Client: The target is the PglD N-terminal domain-containing protein from Anaerovibrio.

Target sequence: MKELALLGGGGLALELIEYMMDDDIKIAGYFAPQEDSDCSQYISYLGDERVNYSKNLKYLLASGLTSLRSKMMNFIESHNLESGQFISRKAHVSSMAKLGKGIVITPFVSVTGNPIIGDYVFMNIYSNISHHAVVGNNVVLGPGSRVNGHCSLGNNISLGSNACLIPGTTLAEGVEIGILSYPRRKVSSNKFVLAPPIKAIDKI

Starting binder: SLAQALRQAIEKAVDEGIYSGEEILEELAEAVKQYAKDNGGKIDKDEAYGLLDFYGEQLGISPEKREEKIQELLKQL

Predicted complex (target, then binder):
């Protein structure tokens, strides 16, 4: 069986290393343009994947940035490499859900009911995808973000930490939902939905 | 729009082979400065904060490092 390797370093890779180690999953190493001193304390630095890739590995995307993830996905495809999968033992994933390839599901994620989820979807800790949701490819759900029932998400979508999609929301391709943001039911292509910051005011 | 300028900066950085989260965040900070210059020095600082913080999170950069970089940038605007 081919071993798993991460494409990417930094904080997301470090957290994935922890989650996978907690599940007794062996990681061959990680690829990044430069060595990451934190990640290298736990697994091997394998160099820049553009020079050092191996056909004997399965690849997981360790980036939350959809543009970078797209480059990584294209790299995997153009070199005929295999996509890996990670689903934390601490996640709940309904047996009725349909999942694509390259899925990363971290601890305390819930996939409930019968959603259809595309390729290279990343669900960060405490995020959720609910019944009758349809989710495209290259979608990143930040920590605590929610895709409630009957939502429809296109490709290349990112939800910031604790973003919330009310039931029946449609996001066209390229939409980004900011941290703690609550969008309208329909968001057209390539929009950014950004909640205004909460102001601190004096109590007196 | 500032969001479009930042998306373009991301695309350019990624196309040029810049994959480090901290380097990409630096490119975004420079794009904010250029956008402000191109718009007569006027920029919505709350929008800049929100966009940079969002992308910093996506890049896996710690909240402390994100805040530090953003505050340094906002002082220059």
């Amino acid at each position: 069986m081919k071993e798993l390797a991460l494409l990417g370093g930094g904080g997301l890779a470090l957290e994935l290393i922890e989650y996978m180690m907690d599940d007794d999953i062996k990681i061959a190493g990680y690829f990044a343009p430069q060595e990451d001193s934190d990640c290298s304390q736990y697994i091997s630095y394998l160099g820049d994947e553009r020079v050092n890739y191996s056909k004997n590995l399965k690849y997981l995307l360790a980036s939350g940035l959809t543009s970078l993830r797209s480059k990584m996905m294209n790299f995997i495809e153009s070199h005929n490499l295999e996509s890996g999968q990670f689903i934390s033992r601490k996640a709940h994933v309904s047996s009725m859900a349909k999942l694509g390839k390259g899925i990363v599901i971290t601890p305390f994620v819930s996939v409930t009911g019968n959603p259809i989820i595309g390729d290279y979807v990343f669900m960060n800790i405490y995020s959720n995808i609910s019944h009758h949701a349809v989710v495209g490819n290259n979608v990143v759900l930040g920590p605590g973000s929610r895709v409630n029932g009957h939502c429809s998400l296109g490709n290349n979508i990112s939800l910031g930490s604790n973003a919330c999609l009310i039931p029946g929301t449609t996001l066209a391709e390229g939409v980004e939902i900011g941290i703690l943001s609550y969008p309208r039911r329909k968001v057209s292509s390539n929009k950014f939905v950004l909640a205004p910051p909460i102001k601190a005011i004096d109590k007196i | 729009s500032l969001a479009q300028a930042l998306r373009q900066a991301i695309e350019k950085a990624v196309d040029e082979g810049i994959y480090s989260g901290e380097e990409i965040l630096e490119e975004l900070a420079e794009a904010v400065k250029q956008y402000a210059k191109d718009n007569g020095g006027k920029i919505d600082k709350d929008e800049a904060y929100g966009l940079l913080d969002f992308y910093g999170e996506q890049l896996g950069i710690s909240p402390e490092k994100r805040e530090e970089k953003i505050q340094e940038l906002l002082k220059q605007l």

Consultant: All the structures and outcomes here are computed predictions, and none has been tested by experiment.

Client: The first variant combines G17D and L59A. The binder's loop residue G17 only grazes target R50, while L59, on its third helix, rests on target L65. Does it bind more or less avidly?

Consultant: More avidly, the predictions suggest, so this becomes the current lead. D17 forms salt bridges with target R50 and K71, and A59 still touches L65. An acid plausibly suits those two basic neighbors, but the credit could belong to either replacement.

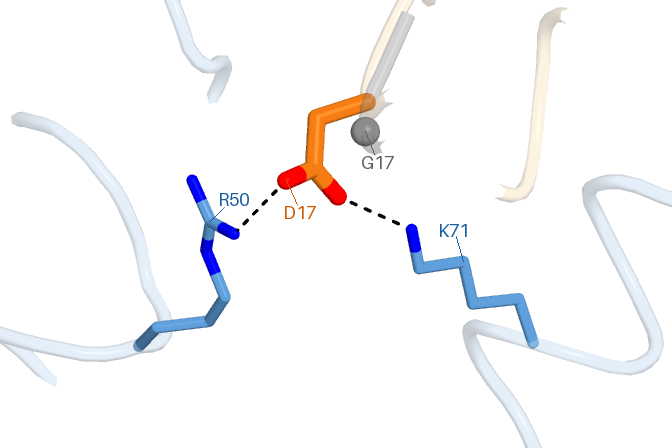
G17D with target R50 and K71; in close-ups, the old side chain is gray, the new one orange and target residues blue. Dashes in these pictures mark polar contacts in a single prediction; the text follows the consensus of the predictions, so the two can differ.

Client: Binder F54, on the third helix, lies against target S158, G160, E176, G178 and F192. Does F54H sacrifice binding strength?

Consultant: Yes, predicted strength falls. Histidine hydrogen-bonds to S158 but no longer packs against G160 or E176. A smaller, polar ring probably covers this glycine-rich surface less well.

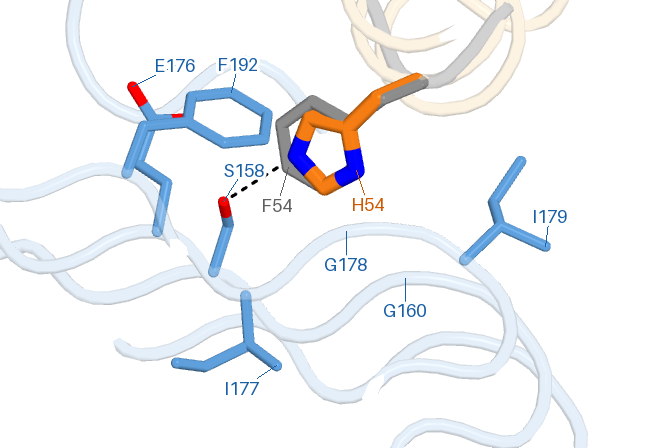
F54H with target S158, G160, E176, G178 and F192.

Client: On the same helix, E47 touches target L194. Is E47Q deleterious?

Consultant: Yes, it is predicted to be. Q47 still touches L194, though binder D53 loses contact with target I179. The contacts don't clearly explain why removing this charge matters.

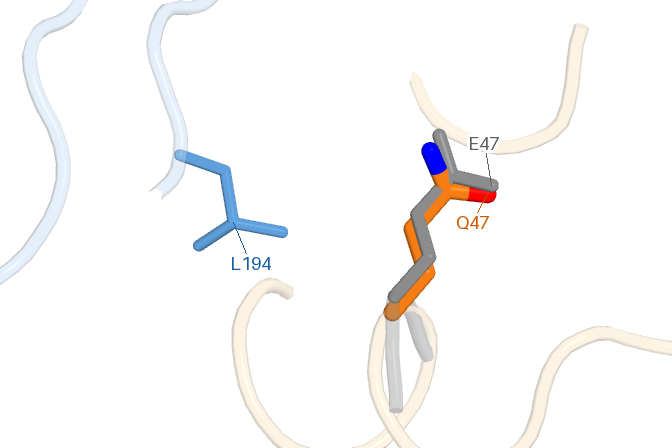
E47Q with target L194.

Client: V14, on the binder's first helix, sits against target S67, L68 and K71, with a backbone hydrogen bond to K71. Is V14L a neutral change?

Consultant: Yes, about neutral in the predictions, so the current lead keeps valine. Leucine touches the same residues without the hydrogen bond, and K71 trades its salt bridge with binder D17 for one with D15. There seems to be room for a slightly longer side chain, but no benefit.

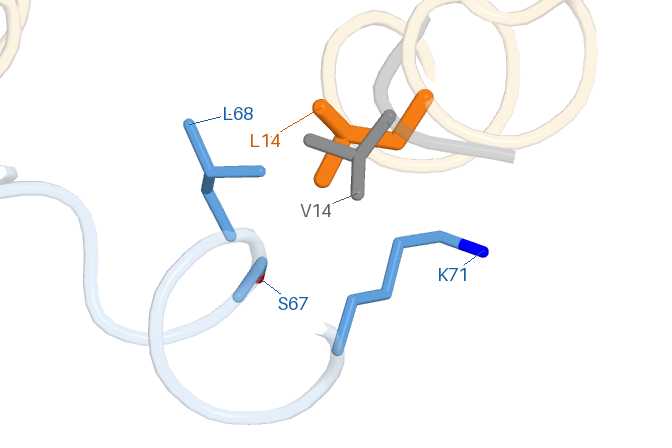
V14L with target S67, L68 and K71.

Client: Next, V14F at that site comes with L51I, where the binder's leucine rests on target F192. Would you keep this variant or drop it?

Consultant: Drop it; predicted binding suffers badly. F14 additionally reaches target L65 and I51 still meets F192, but the backbone bond and D17's salt bridge to K71 both disappear. The ring may be too bulky, or isoleucine's branching may sit poorly in the helix; the pairing leaves that open.

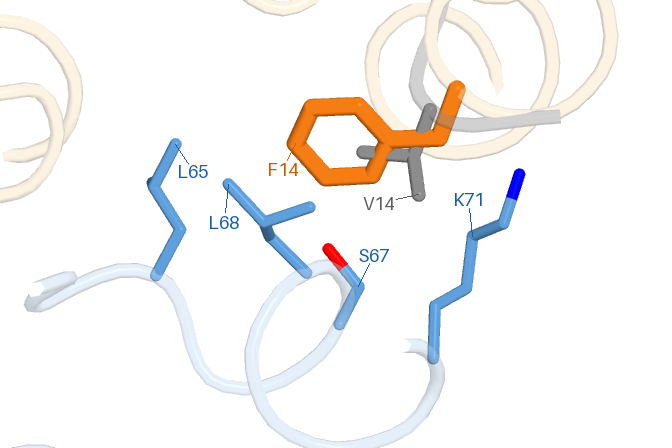
V14F with target L65, S67, L68 and K71.

Client: Binder Q58 packs against target G64 and L65, bonds backbone to backbone with G64, and hydrogen-bonds to S158. Would Q58D tighten or loosen the grip?

Consultant: Loosen it greatly, as modelled. D58 keeps those contacts and adds a backbone bond to L65, but binder D53, Y55 and E57 each lose a contact. I suspect a short, charged side chain is costly among these uncharged target residues and unsettles the helix's fit.

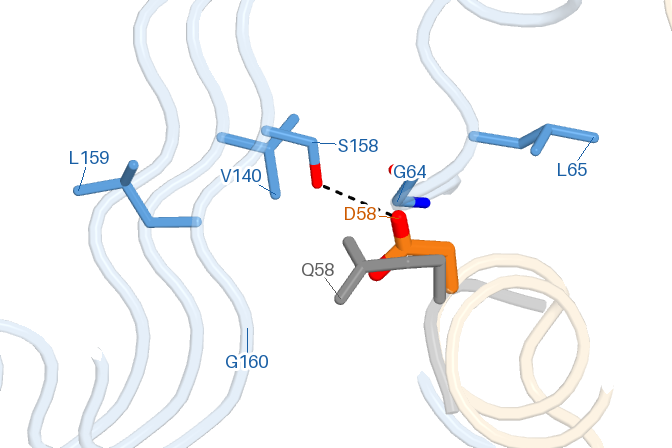
Q58D with target G64, L65, V140 and S158.

Client: Binder D17 bridges to target R50 and K71, and A59 touches L65. After D17P and A59L, is binding more or less avid?

Consultant: Less avid, by prediction. P17 touches R50 but cannot form salt bridges, and L59 rests on L65. Nearby, binder Y19 loses contact with target P33 and L68. Lost charge, a stiffer loop or the restored leucine could each contribute.

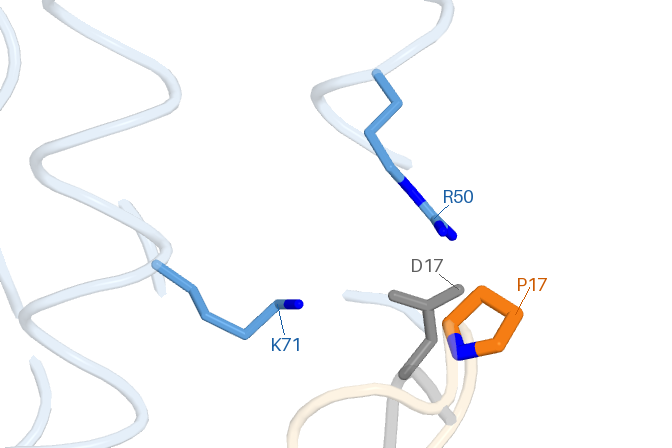
D17P with target R50 and K71.

Client: Does D17R, replacing that same salt-bridging aspartate, sacrifice binding strength?

Consultant: No, predicted strength improves, and this becomes the current lead. R17 packs against target P33 and R50 and forms salt bridges with D48 and E49. Binder D15 takes over the bridge to K71, and Y19 gains contacts with target G8 and A32. This patch offers both charges, and reaching its acids apparently outweighs sitting near the positive R50.

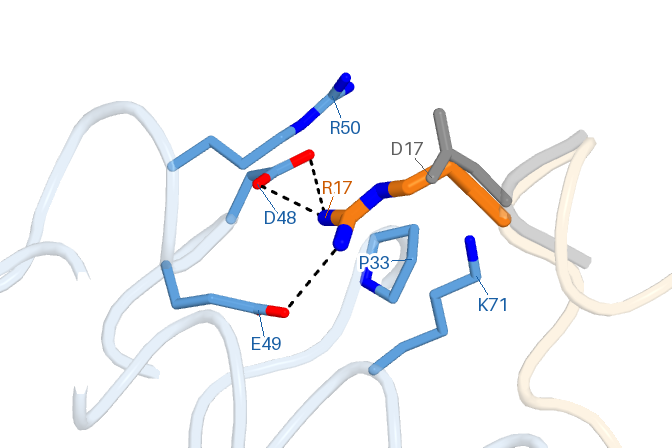
D17R with target P33, D48, E49, R50 and K71.

Client: Binder Q58 now has backbone bonds to both target G64 and L65, plus its bond to S158. P63, on the fourth helix, makes no lasting target contact. Is Q58M with P63A deleterious?

Consultant: No, it is predicted to be advantageous, and both replacements join the current lead. M58 keeps the backbone bonds and the packing on G64 and L65 but gives up the S158 bond, so that bond looks dispensable. A flexible, nonpolar side chain may suit this spot. A63 makes no lasting contact either, yet it could help through the binder's own helix, so neither gets sole credit.

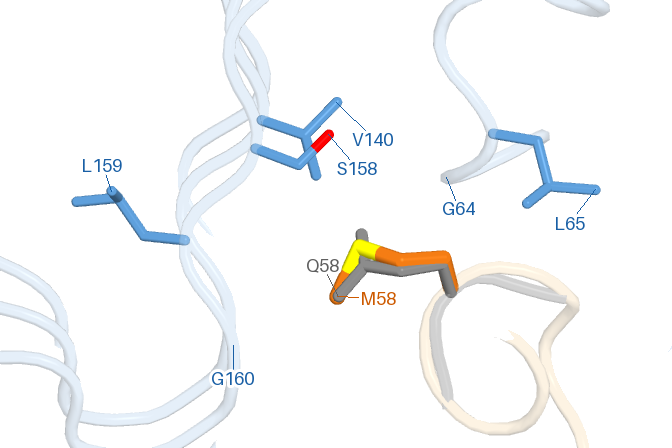
Q58M with target G64, L65, V140 and S158.

Client: R7, on the binder's first helix, forms a salt bridge with target E176 and hydrogen-bonds to the backbone of N190 and K191. A59 still touches target L65. Is R7Q with A59L neutral?

Consultant: No, it is computed to be detrimental. Q7 trades arginine's contacts for a hydrogen bond to target S67. With L59 against L65, binder I10 and Y55 gain contact with that residue while I24 and M58 lose it. That rearrangement may be the cost, though the two replacements aren't separated.

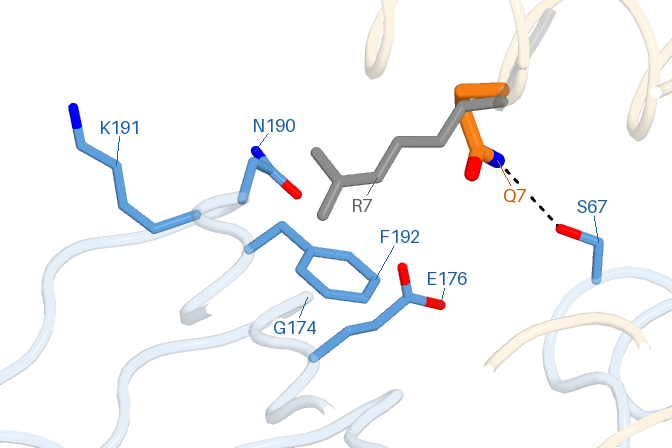
R7Q with target S67, E176, N190 and K191.

Client: Binder R17 packs against target P33 and R50 and bridges to D48 and E49. Would you keep R17L or drop it?

Consultant: Drop it; predicted binding weakens. Leucine retains only the R50 contact. It avoids the like-charge pairing, but losing both salt bridges and the P33 contact probably costs more.

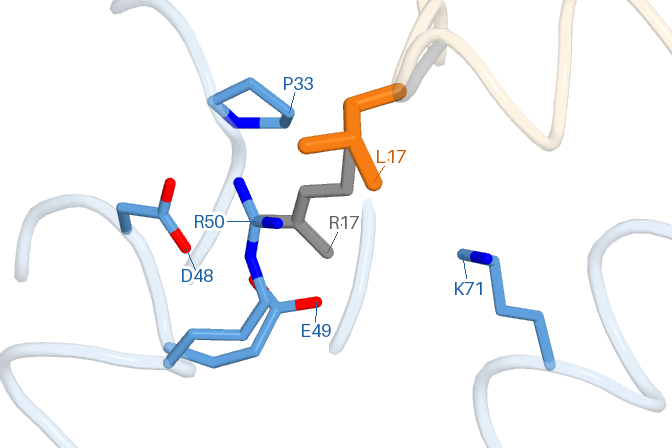
R17L with target P33, D48, E49 and R50.

Client: Binder D53 and E57 both touch target I179, and E57 also packs against S161 and hydrogen-bonds to its side chain and backbone. Would D53E with E57D tighten or loosen the grip?

Consultant: Loosen it, in the predictions. E53 hardly reaches I179, and D57 keeps the hydrogen bonds but loses the packing on S161. Binder M58 also loses its backbone bond to target L65. Both charges are retained, so side-chain length probably matters at one or both positions.

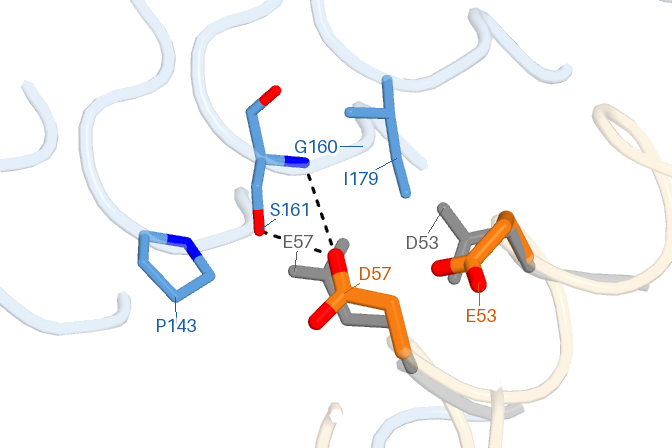
D53E and E57D with target S161 and I179.

Client: Binder F54 now covers target S158, G160, E176, I177 and F192, while M58 lies against G64 and L65. After F54I and M58Y, is binding more or less avid?

Consultant: Far less avid, as computed. I54 keeps only F192 among those partners and meets G178 and I179 instead. Y58 reaches S158 and hydrogen-bonds to the backbone of I177, but loses the backbone bond to L65. Removing one ring and adding another a helical turn away may disrupt the fit, with either replacement at fault.

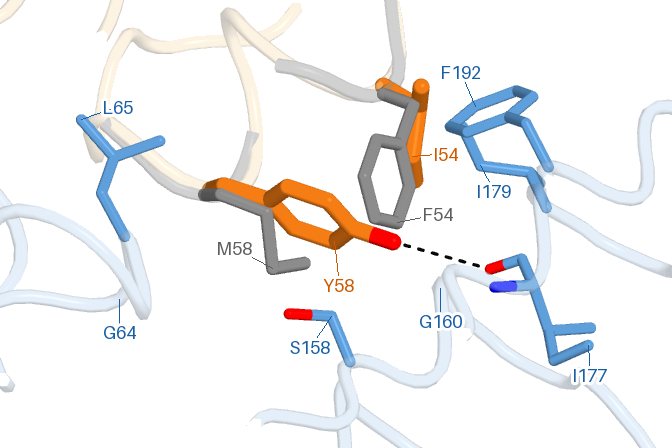
F54I and M58Y with target G64, L65, S158, I177, I179 and F192.

Client: Binder R7 still engages target E176, N190 and K191. Does R7Y sacrifice binding strength?

Consultant: No, predicted strength is roughly preserved, and the current lead keeps arginine. Y7 loses those interactions and only brushes target S67, to which binder E11 gains a hydrogen bond. Arginine's contacts therefore seem replaceable. That casts suspicion on A59L in the R7Q variant, without proving it responsible.

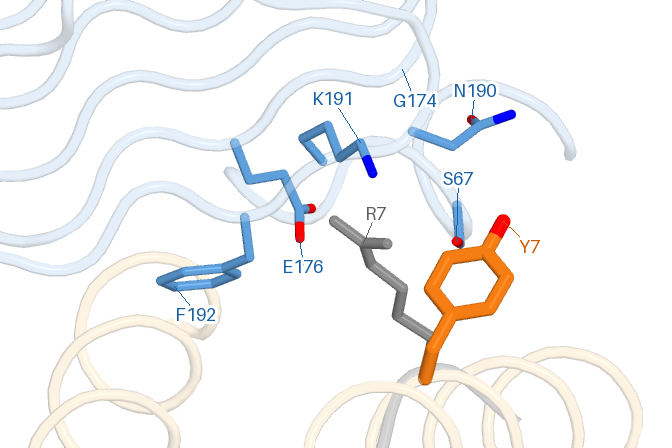
R7Y with target S67, E176, N190 and K191.

Client: Binder Y55 hydrogen-bonds to target E176 and packs against it and F192, while E57 holds S161 and I179. Is Y55F with E57Q deleterious?

Consultant: Yes, the predictions say so. F55 still touches E176 but lacks the hydroxyl to bond with it, and loses F192. Q57 keeps its packing and the bond to the S161 backbone, losing the one to the serine side chain. Either replacement could account for the decline.

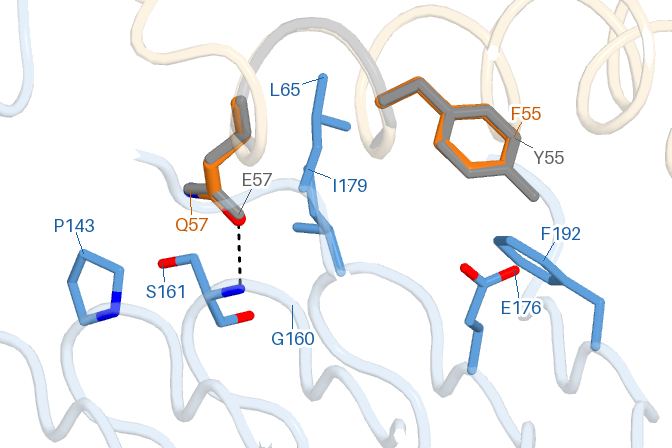
Y55F and E57Q with target S161, E176, I179 and F192.

Client: Is E57Q alone, replacing that glutamate beside target S161 and I179, a neutral change?

Consultant: Yes, predicted binding is about the same, so the current lead stands. Q57 makes the same contacts as in the paired variant, suggesting that neither the charge nor the extra hydrogen bond is essential. That points to Y55F as the likely source of the pair's loss.

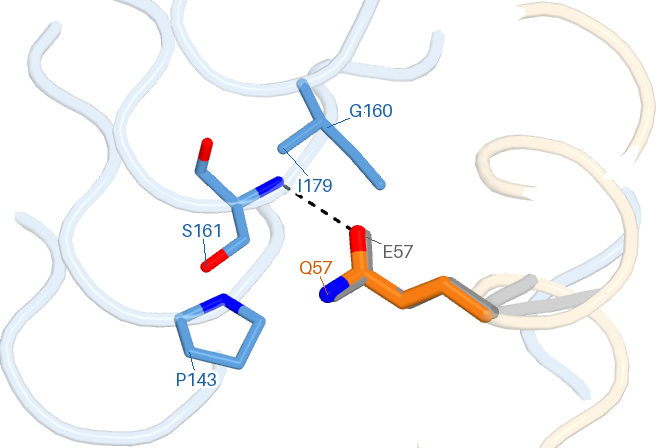
E57Q with target S161 and I179.

Client: Which design comes out best overall?

Consultant: The current lead, which carries G17R, Q58M, L59A and P63A relative to the start. It is predicted to bind far better than the starting binder, with a confidently modelled interface.

Final binder: SLAQALRQAIEKAVDERIYSGEEILEELAEAVKQYAKDNGGKIDKDEAYGLLDFYGEMAGISAEKREEKIQELLKQL

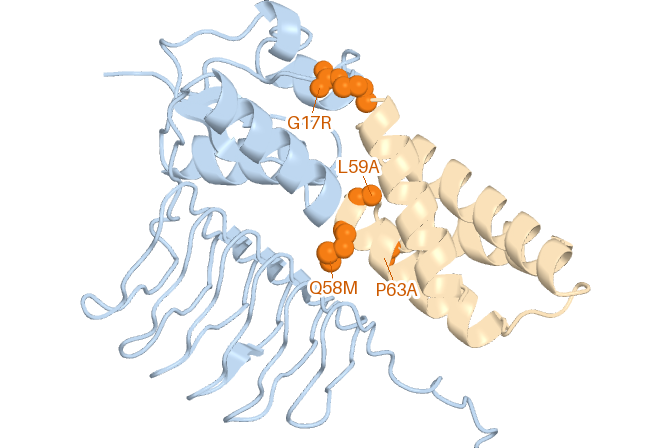
The final complex, with the target pale blue, the binder pale orange and side chains that differ from the start as orange spheres.

Client: What does this target want from a binder?

Consultant: The predictions favor a third helix with F54 spread over the target surface around G160 and F192, and Y55 offering a hydroxyl to target E176. Binder position 57 accepts glutamate or glutamine beside target S161, and 47 prefers glutamate to glutamine. Against target G64 and L65, methionine at 58 and alanine at 59 are favored, though each arrived with another replacement.

In the binder's loop, the predictions favor arginine at 17 to reach target D48 and E49, with Y19 packed alongside. On the first helix, valine or leucine suits position 14, while R7 looks replaceable.

The clearest things to avoid are aspartate at 58, histidine at 54, leucine at 17 and probably phenylalanine at 55. Large rings at 14 or 58, isoleucine at 51 or 54, proline at 17, leucine back at 59, glutamine at 7 and swapped acids at 53 and 57 are also suspect, but their predicted losses come only from paired replacements.